# Substitutions in a minibinder against an AraC family regulator

The target, an AraC family transcriptional regulator from Bacillales (possibly a single domain of it): MDPYPGIPRLTASAYPHIFEWFFVLGMEVMAQSDERWACRIKKYLIQILGLLEELNQYREPSPVDQVLEYIHTNYSRKITLEDLSETAHLNRVTLNKQFQERCGSTAMGYLLSYRLKVASELLTHTDMNLNDIARATGFEYDTYFIKQFTSKKGISPTTYRNNSRKFSNVQ

The starting design, a 64-residue minibinder: MSDDDLRKAIKKLVKALLELVEKYQNGGGGEDEDEFKFKIMIAWVPIMFLLKEIIEEEKKEKKQ

Backbone model:
Amino acid sequence: MDPYPGIPRLTASAYPHIFEWFFVLGMEVMAQSDERWACRIKKYLIQILGLLEELNQYREPSPVDQVLEYIHTNYSRKITLEDLSETAHLNRVTLNKQFQERCGSTAMGYLLSYRLKVASELLTHTDMNLNDIARATGFEYDTYFIKQFTSKKGISPTTYRNNSRKFSNVQ
Amino acid sequence: MSDDDLRKAIKKLVKALLELVEKYQNGGGGEDEDEFKFKIMIAWVPIMFLLKEIIEEEKKEKKQ
Repeated sequence: MDPYPGIPRLTASAYPHIFEWFFVLGMEVMAQSDERWACRIKKYLIQILGLLEELNQYREPSPVDQVLEYIHTNYSRKITLEDLSETAHLNRVTLNKQFQERCGSTAMGYLLSYRLKVASELLTHTDMNLNDIARATGFEYDTYFIKQFTSKKGISPTTYRNNSRKFSNVQ
Repeated sequence: MSDDDLRKAIKKLVKALLELVEKYQNGGGGEDEDEFKFKIMIAWVPIMFLLKEIIEEEKKEKKQ
């Protein structure tokens, strides 16, 4: 049972306008087509934040919530377990115990998985070379990125990209 | 990831994206403009990923 009854879920059917705003926002961000694109998306971002703050007012962030937020915001930078422990105000053992209970992995394990998920999206939707993807997702070296991606996905980043394009060309 | 986790993650990411857009507007131009444009594009990607997760989870529930 939801411990905060009356808080609506963020779903496309419950909030179609927010998802429409995000769609327009994404089109503008990827196109960056004229002098006004940043002004247009800023308006949508402010509106989205206002609604999200209303939806979040009924729940205080837990230590794990704070670490998730830190990871989602800073994944492209160097992050240590100490950085995450400081964010949560917990020692490393307690942080990872709570993280395991909530997310099913250690905090640093979650970071790696998150970076690889973002890399998958970049491989599918852009022509960025592997070195640039590694840098953009917080991997210091492209060789380590390739190793971790292949270990997690079972195929190399290049093969993953080629497979995504094969399905696009079937039609 | 729970509904609360997704909602909070999206809020934080939207705040970070807004900050980048404001920095771009205030300090864009010259050699740094392409860097800000790139950072803004990258900041959008995790938001898109989380939105896809929400949509996919909603579809699973409606198939029941």

The site is a largely helical surface of the target. The binder's first helix lies along the stretch from target W37 to N56, while its second runs past target F19 to Q32 and reaches the loop from R9 to S13. All structures and binding effects here come from computation, not from measurement.

Substitutions are always in the binder, and each design is compared with the parent sequence, meaning the best one so far.

## 1. D4→L and M41→V

Problem: What happens with D4→L in the first helix and M41→V in the second?

Solution: The design ranks far worse, and the parent sequence stays. L4 still touches target R59 but cannot form aspartate's salt bridge. The shorter V41 keeps target V29 and M30 and loses Q32. Binder I10 also shifts from target F22 to L52, so the cost may extend beyond the substituted positions.

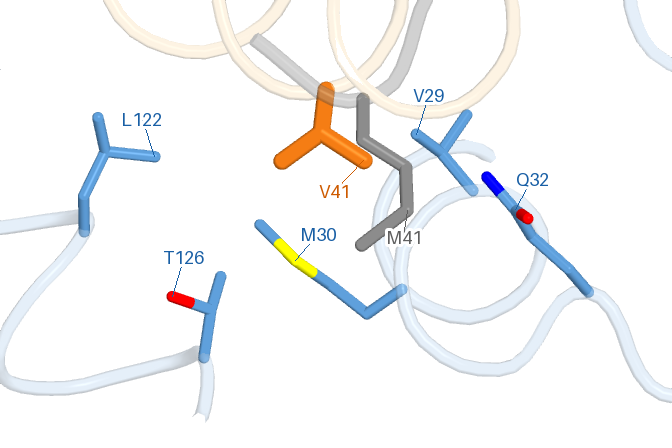
M41→V near target V29, M30 and Q32, with the old side chain gray, the new one orange and target residues blue. In every panel, a dashed line is a polar contact in that particular model; the text goes by what most predictions agree on, which may be fewer bonds.

## 2. I42→T and M48→Y

Problem: How does the second helix take I42→T and M48→Y?

Solution: The pair is computed to be strongly unfavorable and is dropped. In the parent sequence, the I42 backbone hydrogen-bonds to target Y75, and M48 only grazes target E121. The variant cannot be placed reliably on the target, which these modest contacts do not explain.

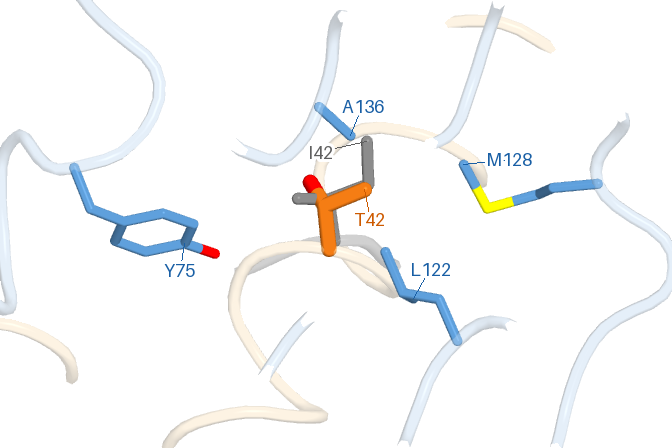
I42→T with target Y75, L122, M128 and A136.

## 3. L17→I, W44→H and F49→L

Problem: What is the effect of combining L17→I, W44→H and F49→L?

Solution: Predicted affinity decreases sharply, so none is kept. Originally L17 rests on target L45, F49 lies against target K117 and E121, and W44 spreads across target F22, L25, G26, V29 and M30. No dependable binding mode remains. A smaller, more polar histidine probably covers that hydrophobic patch poorly, though its effect is not isolated.

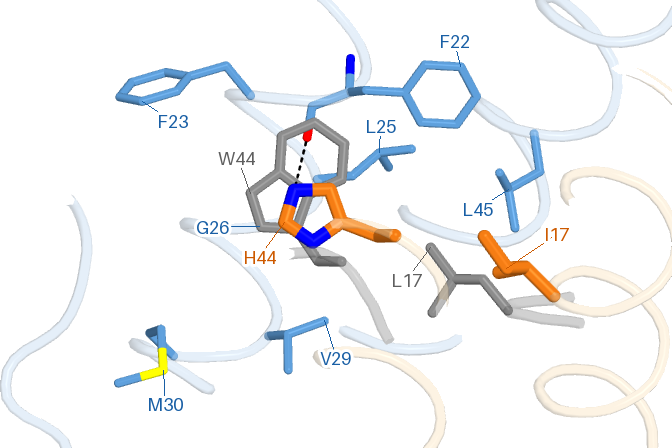
W44→H and L17→I with target F22, L25, G26, V29, M30 and L45.

## 4. I55→F, E58→Y and K62→M

Problem: How do I55→F, E58→Y and K62→M affect the end of the second helix?

Solution: Together they are predicted to be highly deleterious and are discarded. Before the change, I55 touches target F19, K62 brushes target S13, and E58 hydrogen-bonds to S13 and the backbone of target A12 and S13. The variant's position is uncertain. Tyrosine may be unable to replace a carboxylate that accepts hydrogen bonds from this loop.

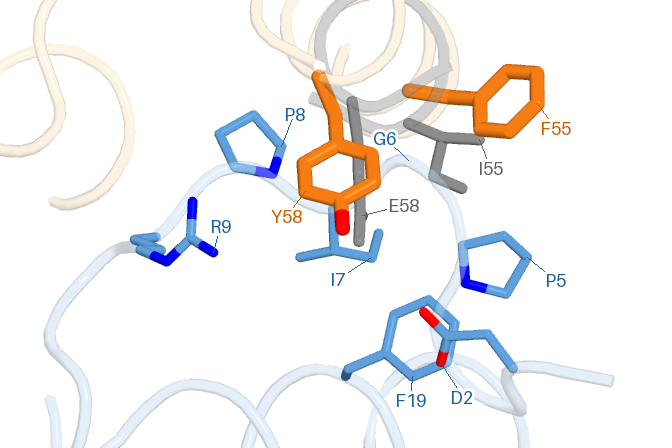
E58→Y and I55→F with target P5, I7, P8, R9 and F19.

## 5. K12→Y and F38→M

Problem: What follows from K12→Y with F38→M?

Solution: The pair is predicted to be neutral, and the parent sequence is retained. K12 touches target E69, whereas Y12 also reaches target L68 and H72 and hydrogen-bonds to the D65 backbone. M38 gives up phenylalanine's contacts with target M128 and A136. Gain and loss may cancel, or neither position may matter much.

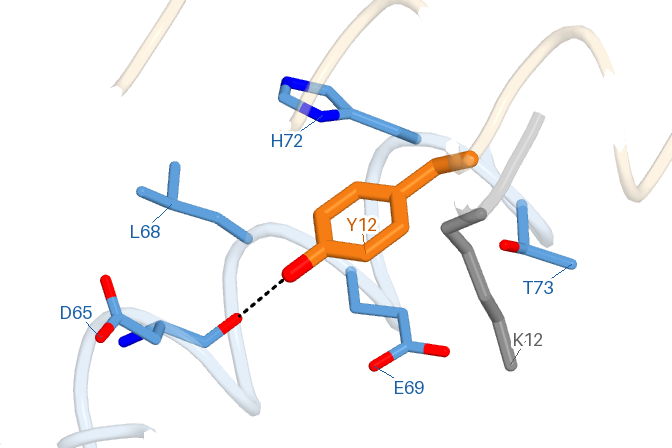
K12→Y with target D65, L68, E69 and H72.

## 6. R7→L and F49→L

Problem: What does leucine do at two positions, R7→L and F49→L?

Solution: This design is predicted to bind more tightly and becomes the parent sequence. L7 loses arginine's hydrogen bonds to target N56 and the L55 backbone, but stays against both residues and adds target L52. A nonpolar side chain plausibly suits these leucines. L49 keeps target K117 and exchanges E121 for V118. Neither substitution earns the credit alone, but the tolerance of F49→L here points suspicion in design 3 toward the other two.

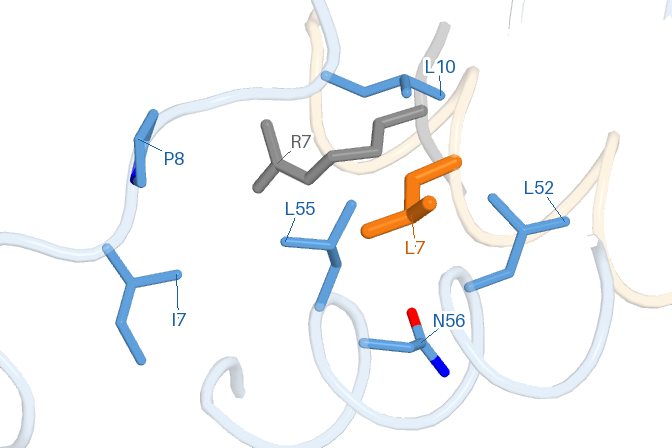
R7→L with target L52, L55 and N56.

## 7. D4→A, K37→E and I42→Q

Problem: How does the binder respond to D4→A, K37→E and I42→Q?

Solution: It ranks far worse, and the set is dropped. In the parent sequence, D4 pairs with target R59, K37 touches target Q32 and W37 with a backbone hydrogen bond to Q32, and I42 now meets target M128 and A136. The variant has no trustworthy placement. As in design 2, position 42 becomes polar, a possible but unproven common cause.

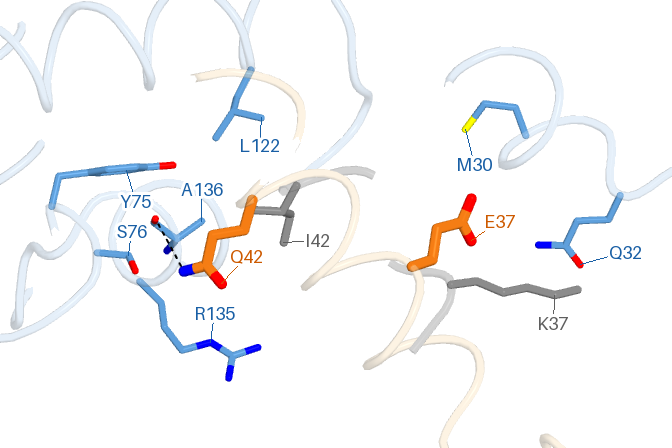
I42→Q and K37→E with target M30, Q32, Y75 and A136.

## 8. V21→W, M41→S and K62→T

Problem: What comes of V21→W, M41→S and K62→T?

Solution: Much weaker binding is predicted, leaving the parent sequence in place. V21 normally sits against target A38 and I41, M41 covers target V29, M30 and Q32, and K62 hardly reaches target S13. With no reliable model of the new complex, one can only infer that tryptophan crowds its site or that serine leaves a hydrophobic surface bare.

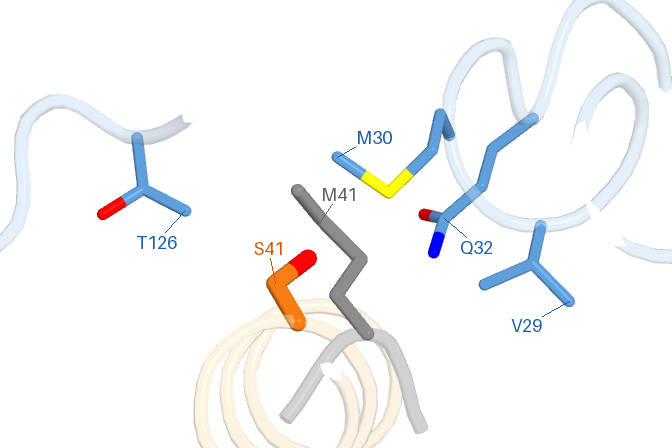
M41→S, overlaid on the earlier design's pose, with target V29, M30 and Q32.

## 9. Y24→I and I47→H

Problem: How do Y24→I and I47→H compare with the residues they replace?

Solution: They are computed to be very unfavorable and are not kept. Y24 lies against target W37 and A38, and I47 against target F22. The variant finds no convincing position. Isoleucine removes an aromatic ring beside the tryptophan, and histidine brings polarity to the phenylalanine, so either could contribute.

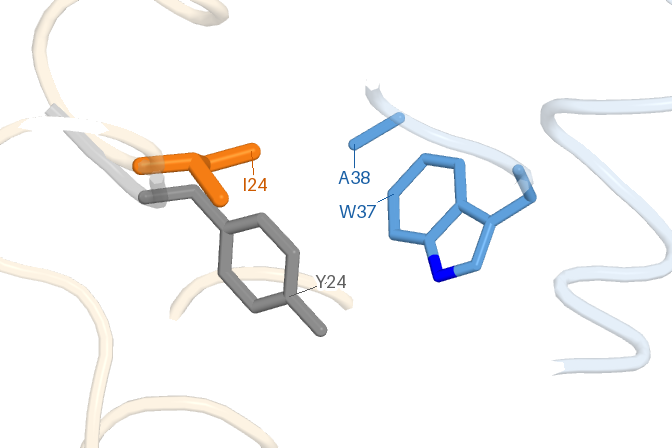
Y24→I, overlaid on the earlier design's pose, with target W37 and A38.

## 10. D5→E, L7→D and V14→E

Problem: What happens when the first helix carries D5→E, L7→D and V14→E?

Solution: Predicted affinity falls steeply, and the parent sequence stands. D5 is close to target D65, and glutamate retains that like charge. L7 touches target L52, L55 and N56, while V14 nestles among target F22, I48 and L49. The complex can no longer be modelled with confidence, probably because carboxylates are costly to bury against nonpolar side chains.

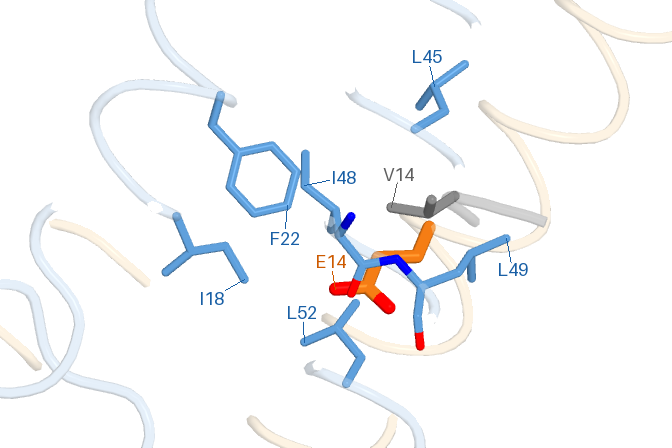
V14→E, overlaid on the earlier design's pose, with target F22, I48 and L49.

## 11. E22→K and E58→R

Problem: What do the charge reversals E22→K and E58→R do?

Solution: The design ranks far worse and is set aside. E22 rests against target K42, which the like-charged K22 scarcely touches. R58 loses glutamate's hydrogen bonds to target A12 and S13 and merely brushes T11. Binder D3 and E61 also lose their salt bridges to target R9, suggesting a looser hold on the whole loop.

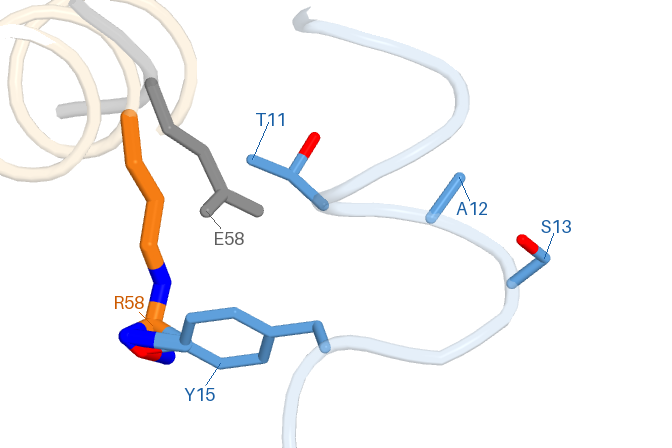
E58→R with target T11, A12 and S13.

## 12. L17→F and F38→D

Problem: How does L17→F fare alongside F38→D?

Solution: The design is predicted to bind more weakly and is not adopted. F17 extends leucine's contact with target L45 to L25, V29 and I41, while D38, like F38, touches target M128. However, binder Y24 loses target W37, and binder K37 loses its hydrogen bond to target Q32. The larger ring may displace its neighbors, or aspartate may sit poorly beside methionine.

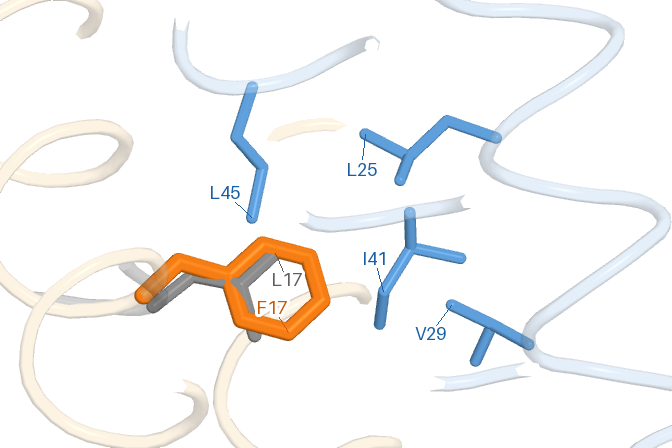
L17→F with target L25, V29, I41 and L45.

## 13. D3→N and K8→R

Problem: What is the result of D3→N with K8→R?

Solution: Predicted affinity is essentially unchanged, so the parent sequence stays. N3 still touches target R9 but trades the salt bridge for contact with target L10 and a hydrogen bond to its backbone. K8 only skims the target, whereas R8 hydrogen-bonds to target Q57 and pairs with E69. Such polar contacts may add little because water competes for them.

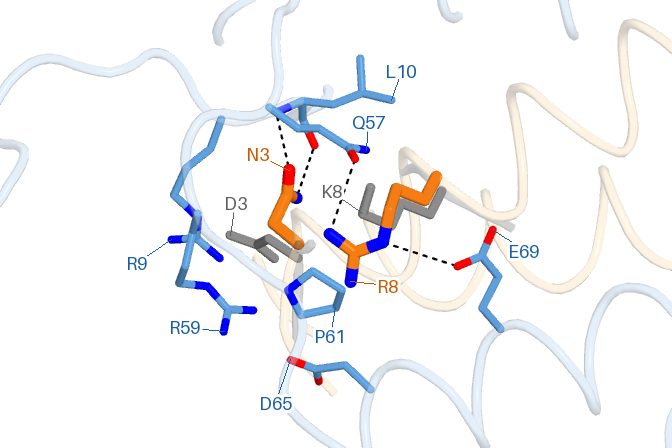
K8→R and D3→N with target R9, L10, Q57 and E69.

## 14. I10→W and Q25→K

Problem: How does the first helix take I10→W and Q25→K?

Solution: The pair is predicted to be strongly deleterious and is discarded. I10 lightly touches target F22 and L52, and Q25 meets target A38. The variant's placement is unreliable. Light contact need not mean there is room for tryptophan, but the contacts do not settle the cause.

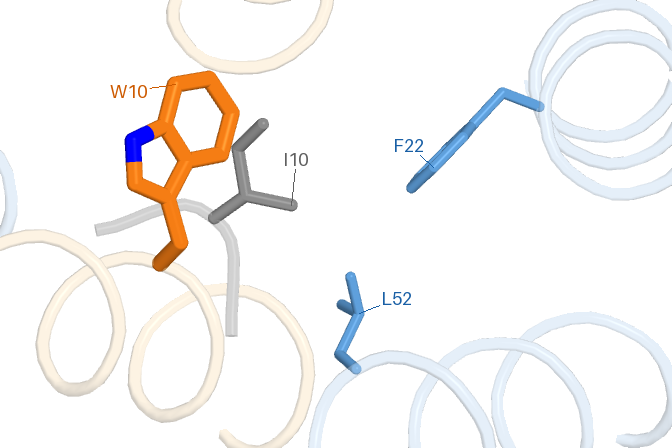
I10→W, overlaid on the earlier design's pose, with target F22 and L52.

## 15. D4→A, D5→L and K11→I

Problem: What follows from D4→A, D5→L and K11→I?

Solution: Predicted affinity increases, and this becomes the parent sequence. Neither A4 nor L5 holds a lasting target contact, so both the salt bridge to target R59 and the like-charge encounter with target D65 disappear. I11 keeps lysine's contacts with target L52, E53 and N56, while the salt bridge to E53 passes to binder K15. Less repulsion and a more hydrophobic neighbor for L52 could both help. Losing the D4 salt bridge therefore seems insufficient to explain designs 1 and 7.

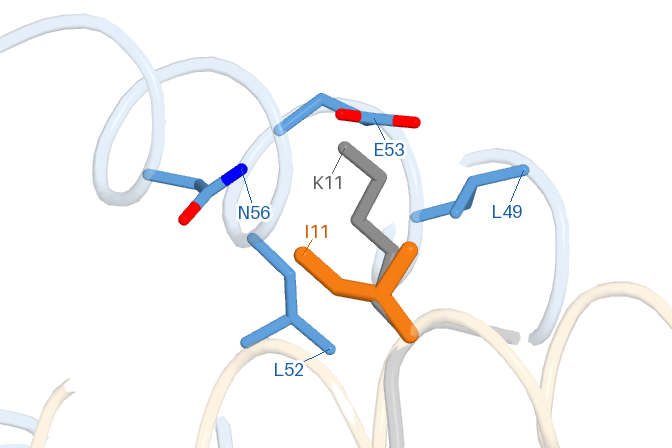
K11→I with target L49, L52, E53 and N56.

## 16. I10→K, K15→R and I47→F

Problem: What is the effect of I10→K, K15→R and I47→F?

Solution: The design ranks far worse, and none is carried forward. R15 preserves the contact with target L49 and the salt bridge to E53, and F47 still meets target F22. I10 grazes target L10, F22 and L52, but K10 grazes only L52. Binder L7 also loses target L52, and binder V14 loses F22, so the new charge or the larger ring may disturb this hydrophobic cluster.

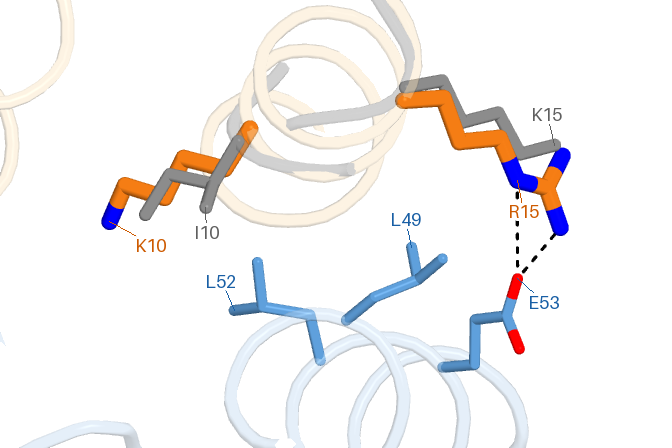
K15→R and I10→K with target L49, L52 and E53, the old binder overlaid on the new pose.

## 17. K37→N, I55→V and E61→Y

Problem: How does the second helix respond to K37→N, I55→V and E61→Y?

Solution: Binding is predicted to be much weaker, and the parent sequence remains. N37 loses target W37 and the hydrogen bond to Q32, the shorter V55 only brushes target Y15 and F19, and Y61 forfeits the salt bridge to target R9. Binder M41 also leaves target V29 and M30, suggesting that the helix loosens at both ends.

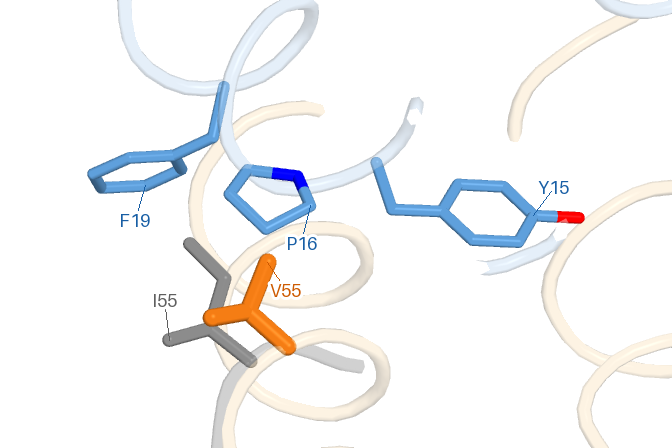
I55→V with target Y15, P16 and F19, the old binder overlaid on the new pose.

## What this target wants

Design 15 is the best overall, carrying D4→A, D5→L, R7→L, K11→I and F49→L. It ranks better than the start, and its interface is modelled with confidence.

The final sequence: MSDALLLKAIIKLVKALLELVEKYQNGGGGEDEDEFKFKIMIAWVPIMLLLKEIIEEEKKEKKQ

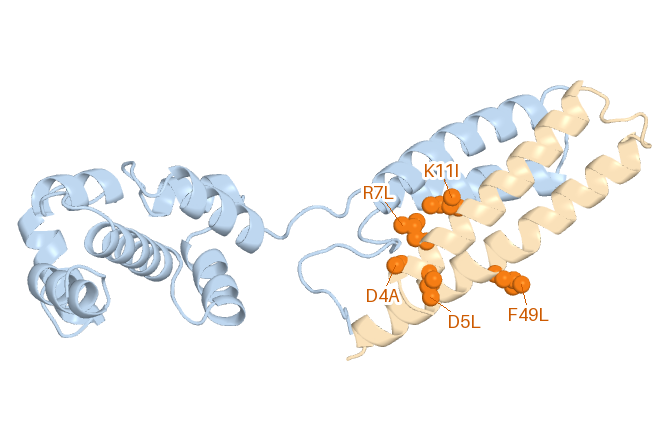
The final complex, with the target pale blue, the binder pale orange and side chains that differ from the start as orange spheres.

The predictions favor a hydrophobic face on each helix, although grouped substitutions leave individual preferences as inferences. On the first helix, they favor aliphatic L7 and I11 by target L52, V14 by target F22 and L49, L17 and L18 by target L45, and compact V21 by target A38, with aromatic Y24 against target W37. On the second, large W44 and long M41 cover the patch around target V29 and M30, while I47, L51, I54 and I55 line target F19 and F22. Binder L18, L51 and I54 are never varied, so only their contacts support them.

At the edges, the predictions favor binder E58 for hydrogen bonds to target A12 and S13, E61 for target R9, E22 beside target K42, K15 for target E53, and K37 by target Q32. The aspartates at binder positions 4 and 5 appear dispensable. The predictions argue against adding charge to the hydrophobic faces, shrinking M41 or W44, enlarging positions 10 or 21 to tryptophan, replacing E58, or assuming that extra contacts at the rim will improve a design.